# Substitutions in a helical minibinder against lysozyme

The starting design was a 64-residue minibinder modelled with two helices lying against its target, lysozyme.

Target sequence: MNKDKLREEIAEDEGCKFEIYLDHLGLPTYGIGHLVVEGDPEYGQPVGTSVDEERVRQVFNLDIAVTIEDCKILFDGFDDYPEECQHILANMMFNMGRPRLSKFVGMKSGIYAKDWNRAADEMVDSRWYDQVTNRAKRLVARMRALSEAE

Starting design: MSLEEEVQVLAERQAMQFKRGAEESGDEFSDEEFDQAVDYYAELYRKALEEILEEAEEEEEAKQ

Co-folded model of the target and the binder:
């Protein structure tokens, strides 16, 4: 796994704002998809309040580390997967979380069998694919490309 | 804010998102399951912080 590349890819897909904004559910968020909760210094501050770039970077690094650990729990043998597969799964995990990603049993079976086209077909056959279509199309194409790499 | 307080806040955030994901998938999610998710993510965040601190310490020592 290339953590620098993963960070760049996820930051591009999620977007990065150094201020408090509302996510697609209307919830206060800052940085790279980091939800504001009670206990945060940002809690209760208005949309548009500036957030320090170092804080954004620090919380993103932690969130990525936790995302990778969730991948290791959900996917047996994750550390031995092709690097590109690891990046695809980490991106999906960061986006939807472990409960939603756990429902991709057909994708998991495809990955275990190294049937990358089956895994990609199962990614397309999902509510996630319909919800984040452009991001999902890129990740599906990357998954299919593994069938040509051997 | 202490390191453990930061870990707790990060973990509660992840547990909230986990709960929302489970409920969106049609599962009920109890207060006990929420507390378990908080404990789980707290351990993950603690480990992540320890690794980051160790890497920073190793880099500083390598400069000496």
């Amino acid at each position: 796994m290339n953590k620098d590349k993963l960070r760049e890819e996820i930051a591009e897909d999620e977007g990065c704002k150094f201020e408090i904004y509302l996510d697609h559910l209307g919830l206060p968020t800052y940085g790279i998809g980091h939800l504001v909760v009670e206990g945060d210094p940002e809690y209760g501050q208005p949309v548009g309040t500036s957030v320090d770039e170092e804080r954004v970077r620090q919380v993103f690094n932690l969130d990525i580390a936790v995302t990778i650990e969730d991948c290791k729990i959900l996917f047996d043998g994750f550390d031995d997967y092709p690097e590109e597969c690891q990046h695809i799964l980490a991106n999906m995990m960061f986006n939807m979380g472990r409960p939603r990603l756990s429902k991709f049993v057909g994708m998991k079976s495809g990955i275990y069998a190294k049937d990358w086209n089956r895994a990609a077909d199962e990614m397309v056959d999902s509510r996630w694919y319909d919800q984040v279509t452009n991001r999902a199309k890129r990740l599906v194409a990357r998954m299919r490309a593994l069938s040509e790499a051997e | 804010m202490s390191l453990e307080e930061e870990v707790q806040v990060l973990a509660e955030r992840q547990a909230m998102q986990f709960k929302r994901g489970a409920e969106e998938s049609g599962d009920e999610f109890s207060d006990e399951e929420f507390d378990q998710a908080v404990d789980y993510y707290a351990e993950l965040y603690r480990k992540a912080l320890e690794e980051i601190l160790e890497e920073a310490e190793e880099e500083e020592e390598a400069k000496q």

Helix 1 ran from the target loop spanning H34 to D40 across to target R98 and P99, while helix 2 covered the target helix bearing L62, V66 and D70. All structures and outcomes were computational predictions, and none was confirmed by experiment. Each step altered the template, meaning the best design up to that point.

## Step 1: M16A

The prediction for M16A was reduced binding. Methionine had rested against target V37, whereas alanine only grazed target L35 and was probably too short for this loop. Binder R13 also lost its hydrogen bond to target H34.

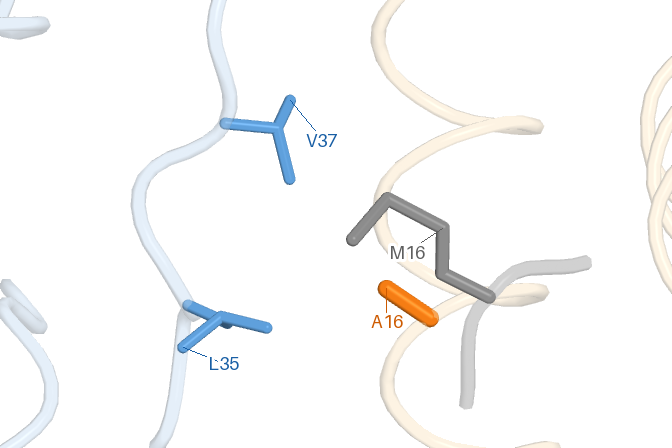
M16A near target L35 and V37, with the old side chain gray, the new one orange and target residues blue. In every panel, a dashed line is a polar contact in that particular model; only those that persist from model to model count as bonds in the text.

## Step 2: E24Q and A48I

With E24Q and A48I, predicted binding went down. Position 24 stayed marginal to the interface. I48 settled against target A65 and V66, but binder I52 left target L62, so the added bulk may have displaced helix 2. Neither substitution was tested alone.

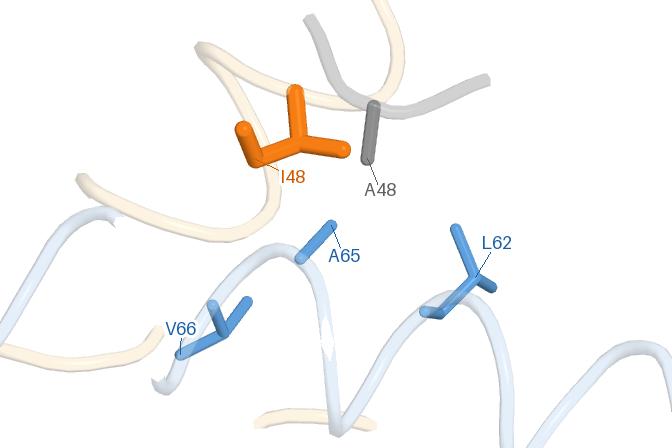
A48I near target L62, A65 and V66.

## Step 3: R13N and G21K

The binder bearing R13N and G21K was predicted to engage the target about as tightly as the template, and was not retained. N13 preserved the hydrogen bond to target H34, and K21 formed others with target N95 and Q131. However, the binder shifted and its F18 left target R98 and P99, perhaps cancelling these gains.

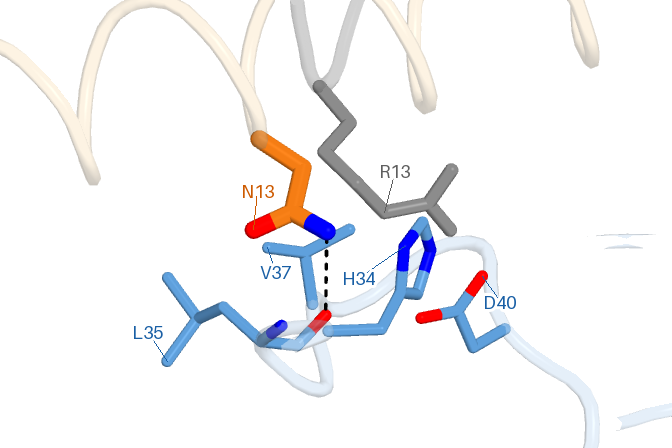
R13N near target H34, L35, V37 and D40.

## Step 4: V9T

For predicted binding, V9T was inconsequential, and valine stayed. Threonine, similar in shape, lay against target G39 and D40 just as valine had.

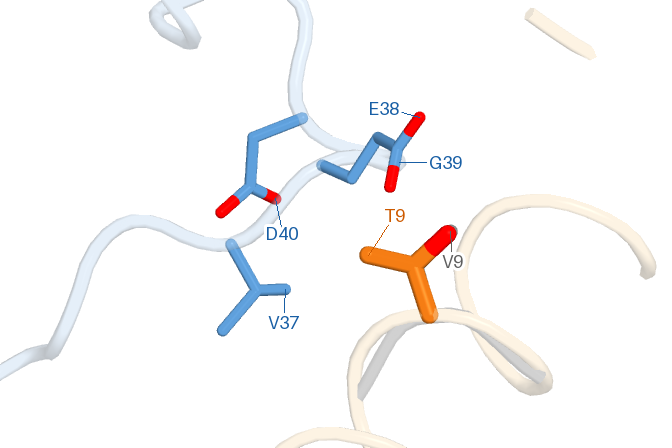
V9T beside the target loop from V37 to D40.

## Step 5: R13A

Introduced into the template, R13A produced a predicted gain in binding and was carried forward. Alanine gave up arginine's contacts with target H34 and L35, hydrogen bond included, and kept only target V37. Binder L10 now reached target V59, suggesting that the smaller residue let helix 1 seat better.

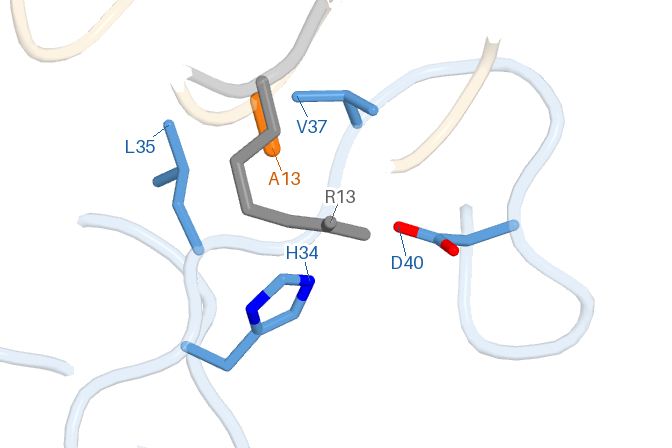
R13A near target H34, L35, V37 and D40.

## Step 6: M1Q and I52M

M1Q with I52M was predicted to enhance binding, and both entered the template. Position 1 traded contact with target P41 for a hydrogen bond to the backbone of target G39. M52 stayed on target L62, where a flexible side chain may fit better. Either substitution could have been responsible.

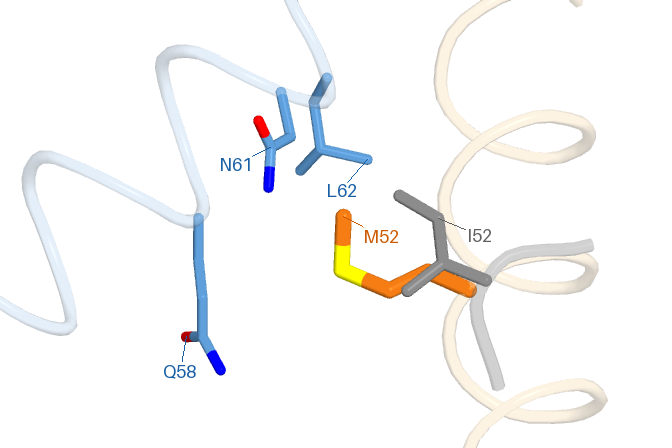
I52M near target Q58, N61 and L62.

## Step 7: Q17V

Computed binding fell with Q17V. Glutamine had lain against target L35, while valine, probably too short, found no stable partner. Binder M16 also slipped off target V37.

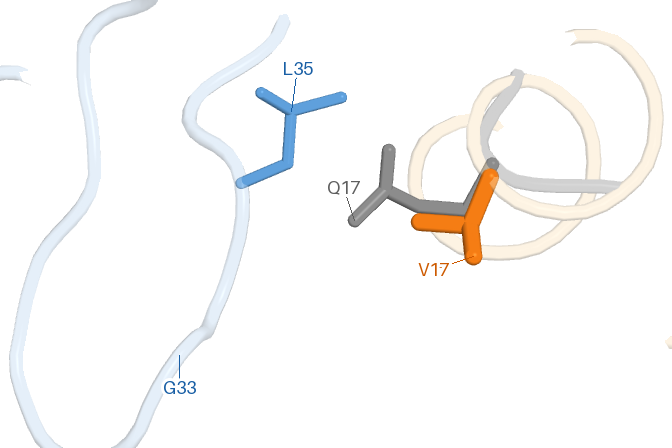
Q17V near target G33 and L35.

## Step 8: F18R and G21Y

The binder carrying F18R and G21Y was expected to bind about as tightly as the template, which remained in place. Unlike F18, which had covered target R98 and P99, R18 hydrogen-bonded to the backbone of target N95 and M96. Y21 reached target N95, M96 and R100 from a previously marginal position. Losses elsewhere, including binder A22 on target P99, may have offset these additions.

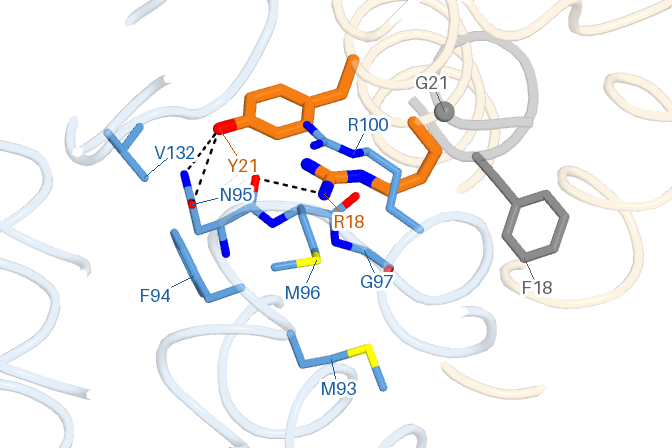
F18R and G21Y near target N95, M96, G97 and R100.

## Step 9: E12P and Y45I

E12P with Y45I was very harmful to predicted binding. No reliable bound arrangement emerged, so new contacts could not be assigned. E12 had only skimmed target E38, but proline tends to break helices. Isoleucine also lacks the ring and hydroxyl with which Y45 covered target L62 and V66 and hydrogen-bonded to target D63. Either change might explain the loss.

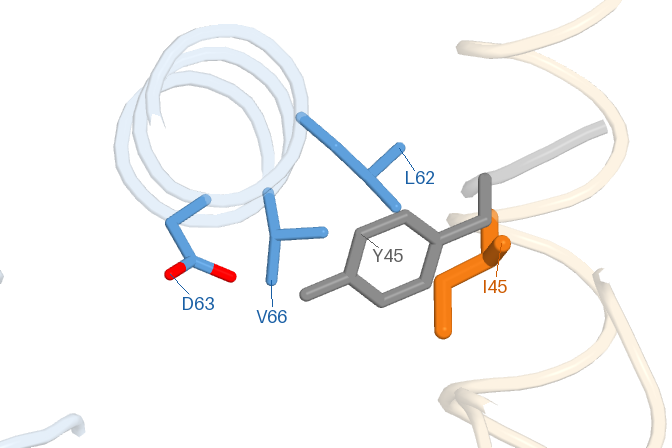
Y45I near target L62, D63 and V66.

## Step 10: Q1L and L44D

Placed in the template, Q1L and L44D produced a large predicted loss in binding. L1 gave up the hydrogen bond to target G39. Where L44 had lain against target V66 and E69, aspartate brought a negative charge close to target D70. Repulsion was a plausible cause, although D44 was not tested alone.

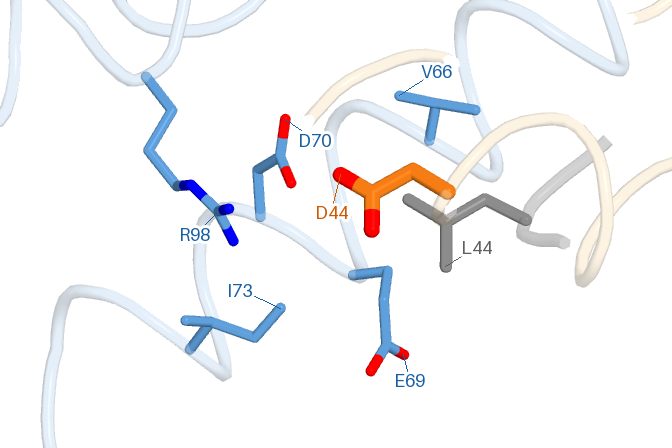
L44D near target V66, E69 and D70.

## Step 11: A22L

The predicted effect of A22L was weaker binding. Both residues touched target P99, but with leucine, binder M16 left target V37. The larger side chain may have nudged helix 1, at a cost that new polar contacts elsewhere did not repay.

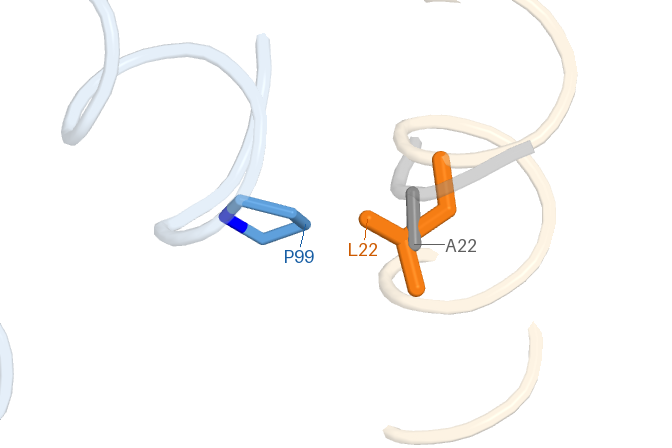
A22L beside target P99.

## Step 12: F18W and D27F

With F18W and D27F, modelled binding declined. Tryptophan kept phenylalanine's contacts with target R98 and P99, while F27 forfeited the salt bridge to target K103. Binder M16, Q17 and A22 also lost contacts. The missing charge, the larger ring or both could have contributed.

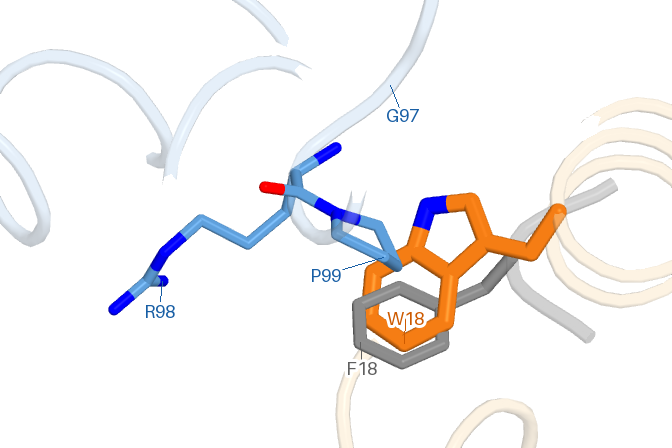
F18W near target G97, R98 and P99.

## Step 13: M16I and E60M

The binder bearing M16I and E60M was predicted to engage the target more tightly than the template, and replaced it. M16 had touched target L35 and V37, whereas I16 touched only L35. Position 60 made no lasting target contact in either form. These contacts did not explain the gain.

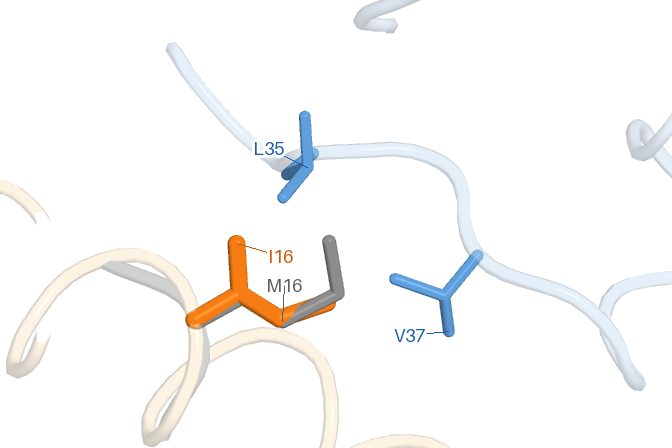
M16I near target L35 and V37.

## Step 14: L10V and R20S

For computed binding, L10V with R20S was severely detrimental. Position 10 moved from target V59 to target H34, and serine lost arginine's salt bridge to target D23 and its contact with target L25. Shortening both side chains may have loosened helix 1, though their separate effects were unresolved.

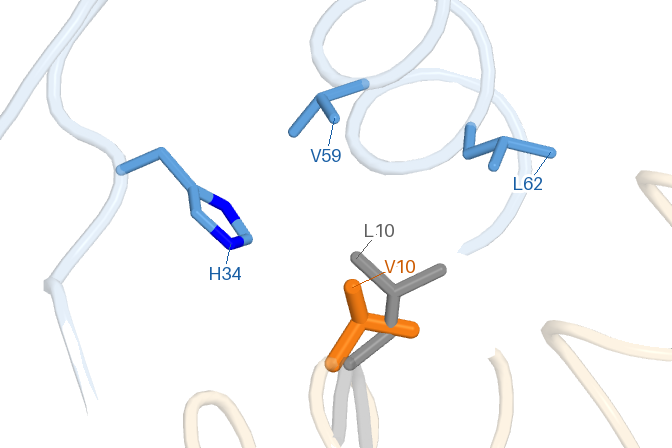
L10V near target H34, V59 and L62.

## Step 15: A13V and G21A

Added to the template, A13V and G21A produced a predicted loss in binding. V13 extended beyond target V37 to H34 and L35, and A21 pressed on target P99 and R100, which glycine had only brushed. Binder V9 and Q17 lost contacts, however, as if the extra bulk propped helix 1 away.

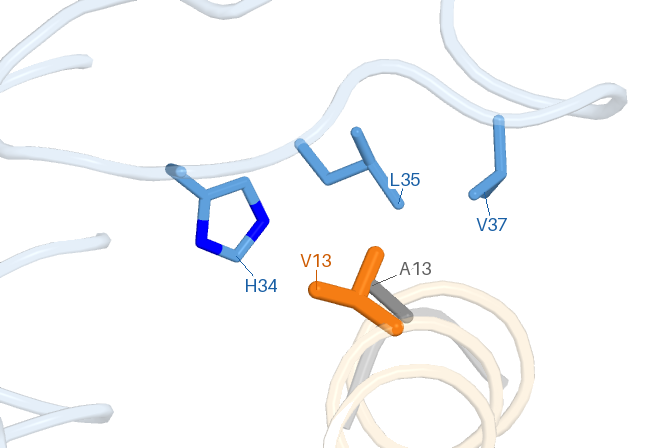
A13V near target H34, L35 and V37.

## Step 16: L44M

L44M was predicted to leave binding essentially unchanged and was not adopted. Methionine kept leucine's contacts with target V66 and E69 and added target D70, suggesting that either nonpolar residue suited this site.

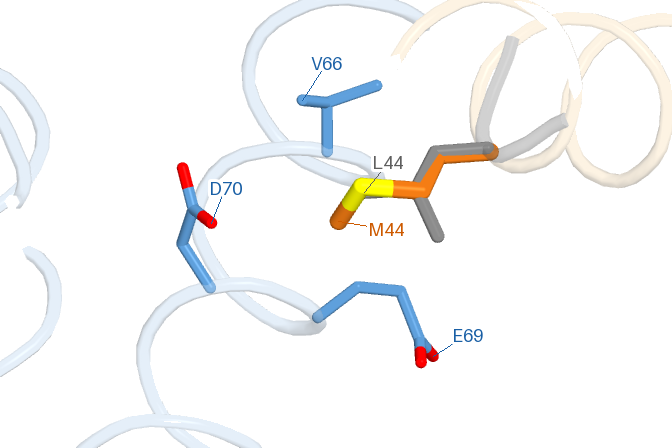
L44M near target V66, E69 and D70.

## Step 17: E24F and L49V

With E24F and L49V, predicted binding was flat, and the template was kept. E24 had by now formed a salt bridge with target R100. F24 instead lay against target R100 and R127, possibly an even exchange. V49, like leucine, touched target L62.

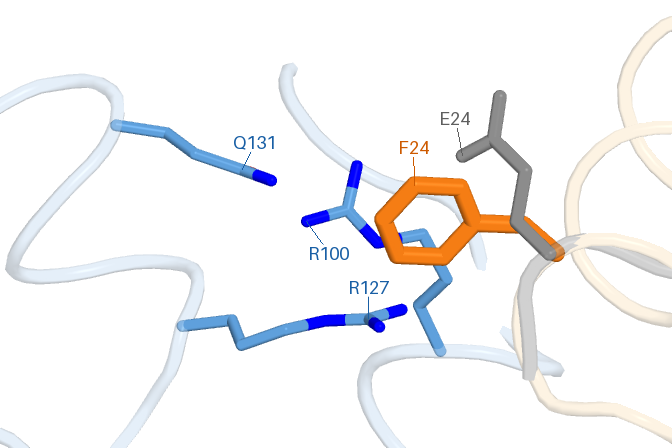
E24F near target R100, R127 and Q131.

## M1Q, R13A, M16I, I52M and E60M combined

The best design came from step 13 and carried these five substitutions. Its interface was modelled with confidence, and its predicted binding was far better than that of the starting design.

Final design: QSLEEEVQVLAEAQAIQFKRGAEESGDEFSDEEFDQAVDYYAELYRKALEEMLEEAEEEMEAKQ

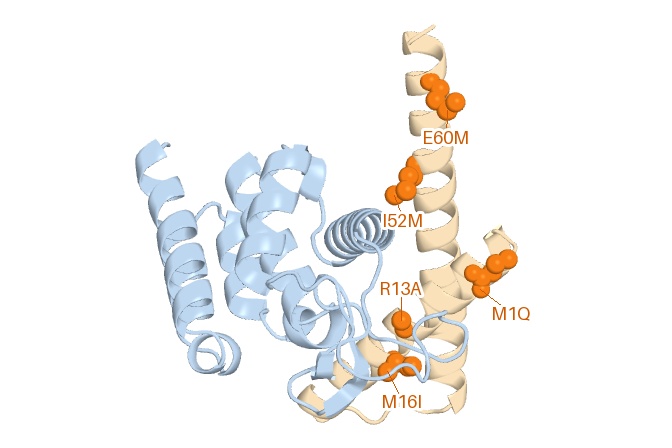
The final complex, with the target pale blue, the binder pale orange and side chains that differ from the start as orange spheres.

On helix 2, the predictions favored a nonpolar face, formed by binder L44, L49 and M52, over target L62 and V66. Binder Y40, Y41 and Y45 combined ring packing with hydrogen bonds to target D70 or D63. On helix 1, they favored nonpolar residues at positions 10, 16 and 18, facing target V59, L35 and P99 respectively, together with glutamine's reach at 17 and small residues at 13 and 22. Complementary charges completed the interface, pairing binder R20, E24, D27 and K47 with target D23, R100, K103 and E69 respectively.

Single substitutions argued against arginine at binder position 13, alanine at 16, valine at 17 and leucine at 22. Paired substitutions argued, less conclusively, against proline within helix 1, an acidic residue at 44, shortening L10 or R20, and removing Y45 or the charge of D27. Overall, the predictions appeared to favor side chains that let both helices sit well over those that merely added contacts.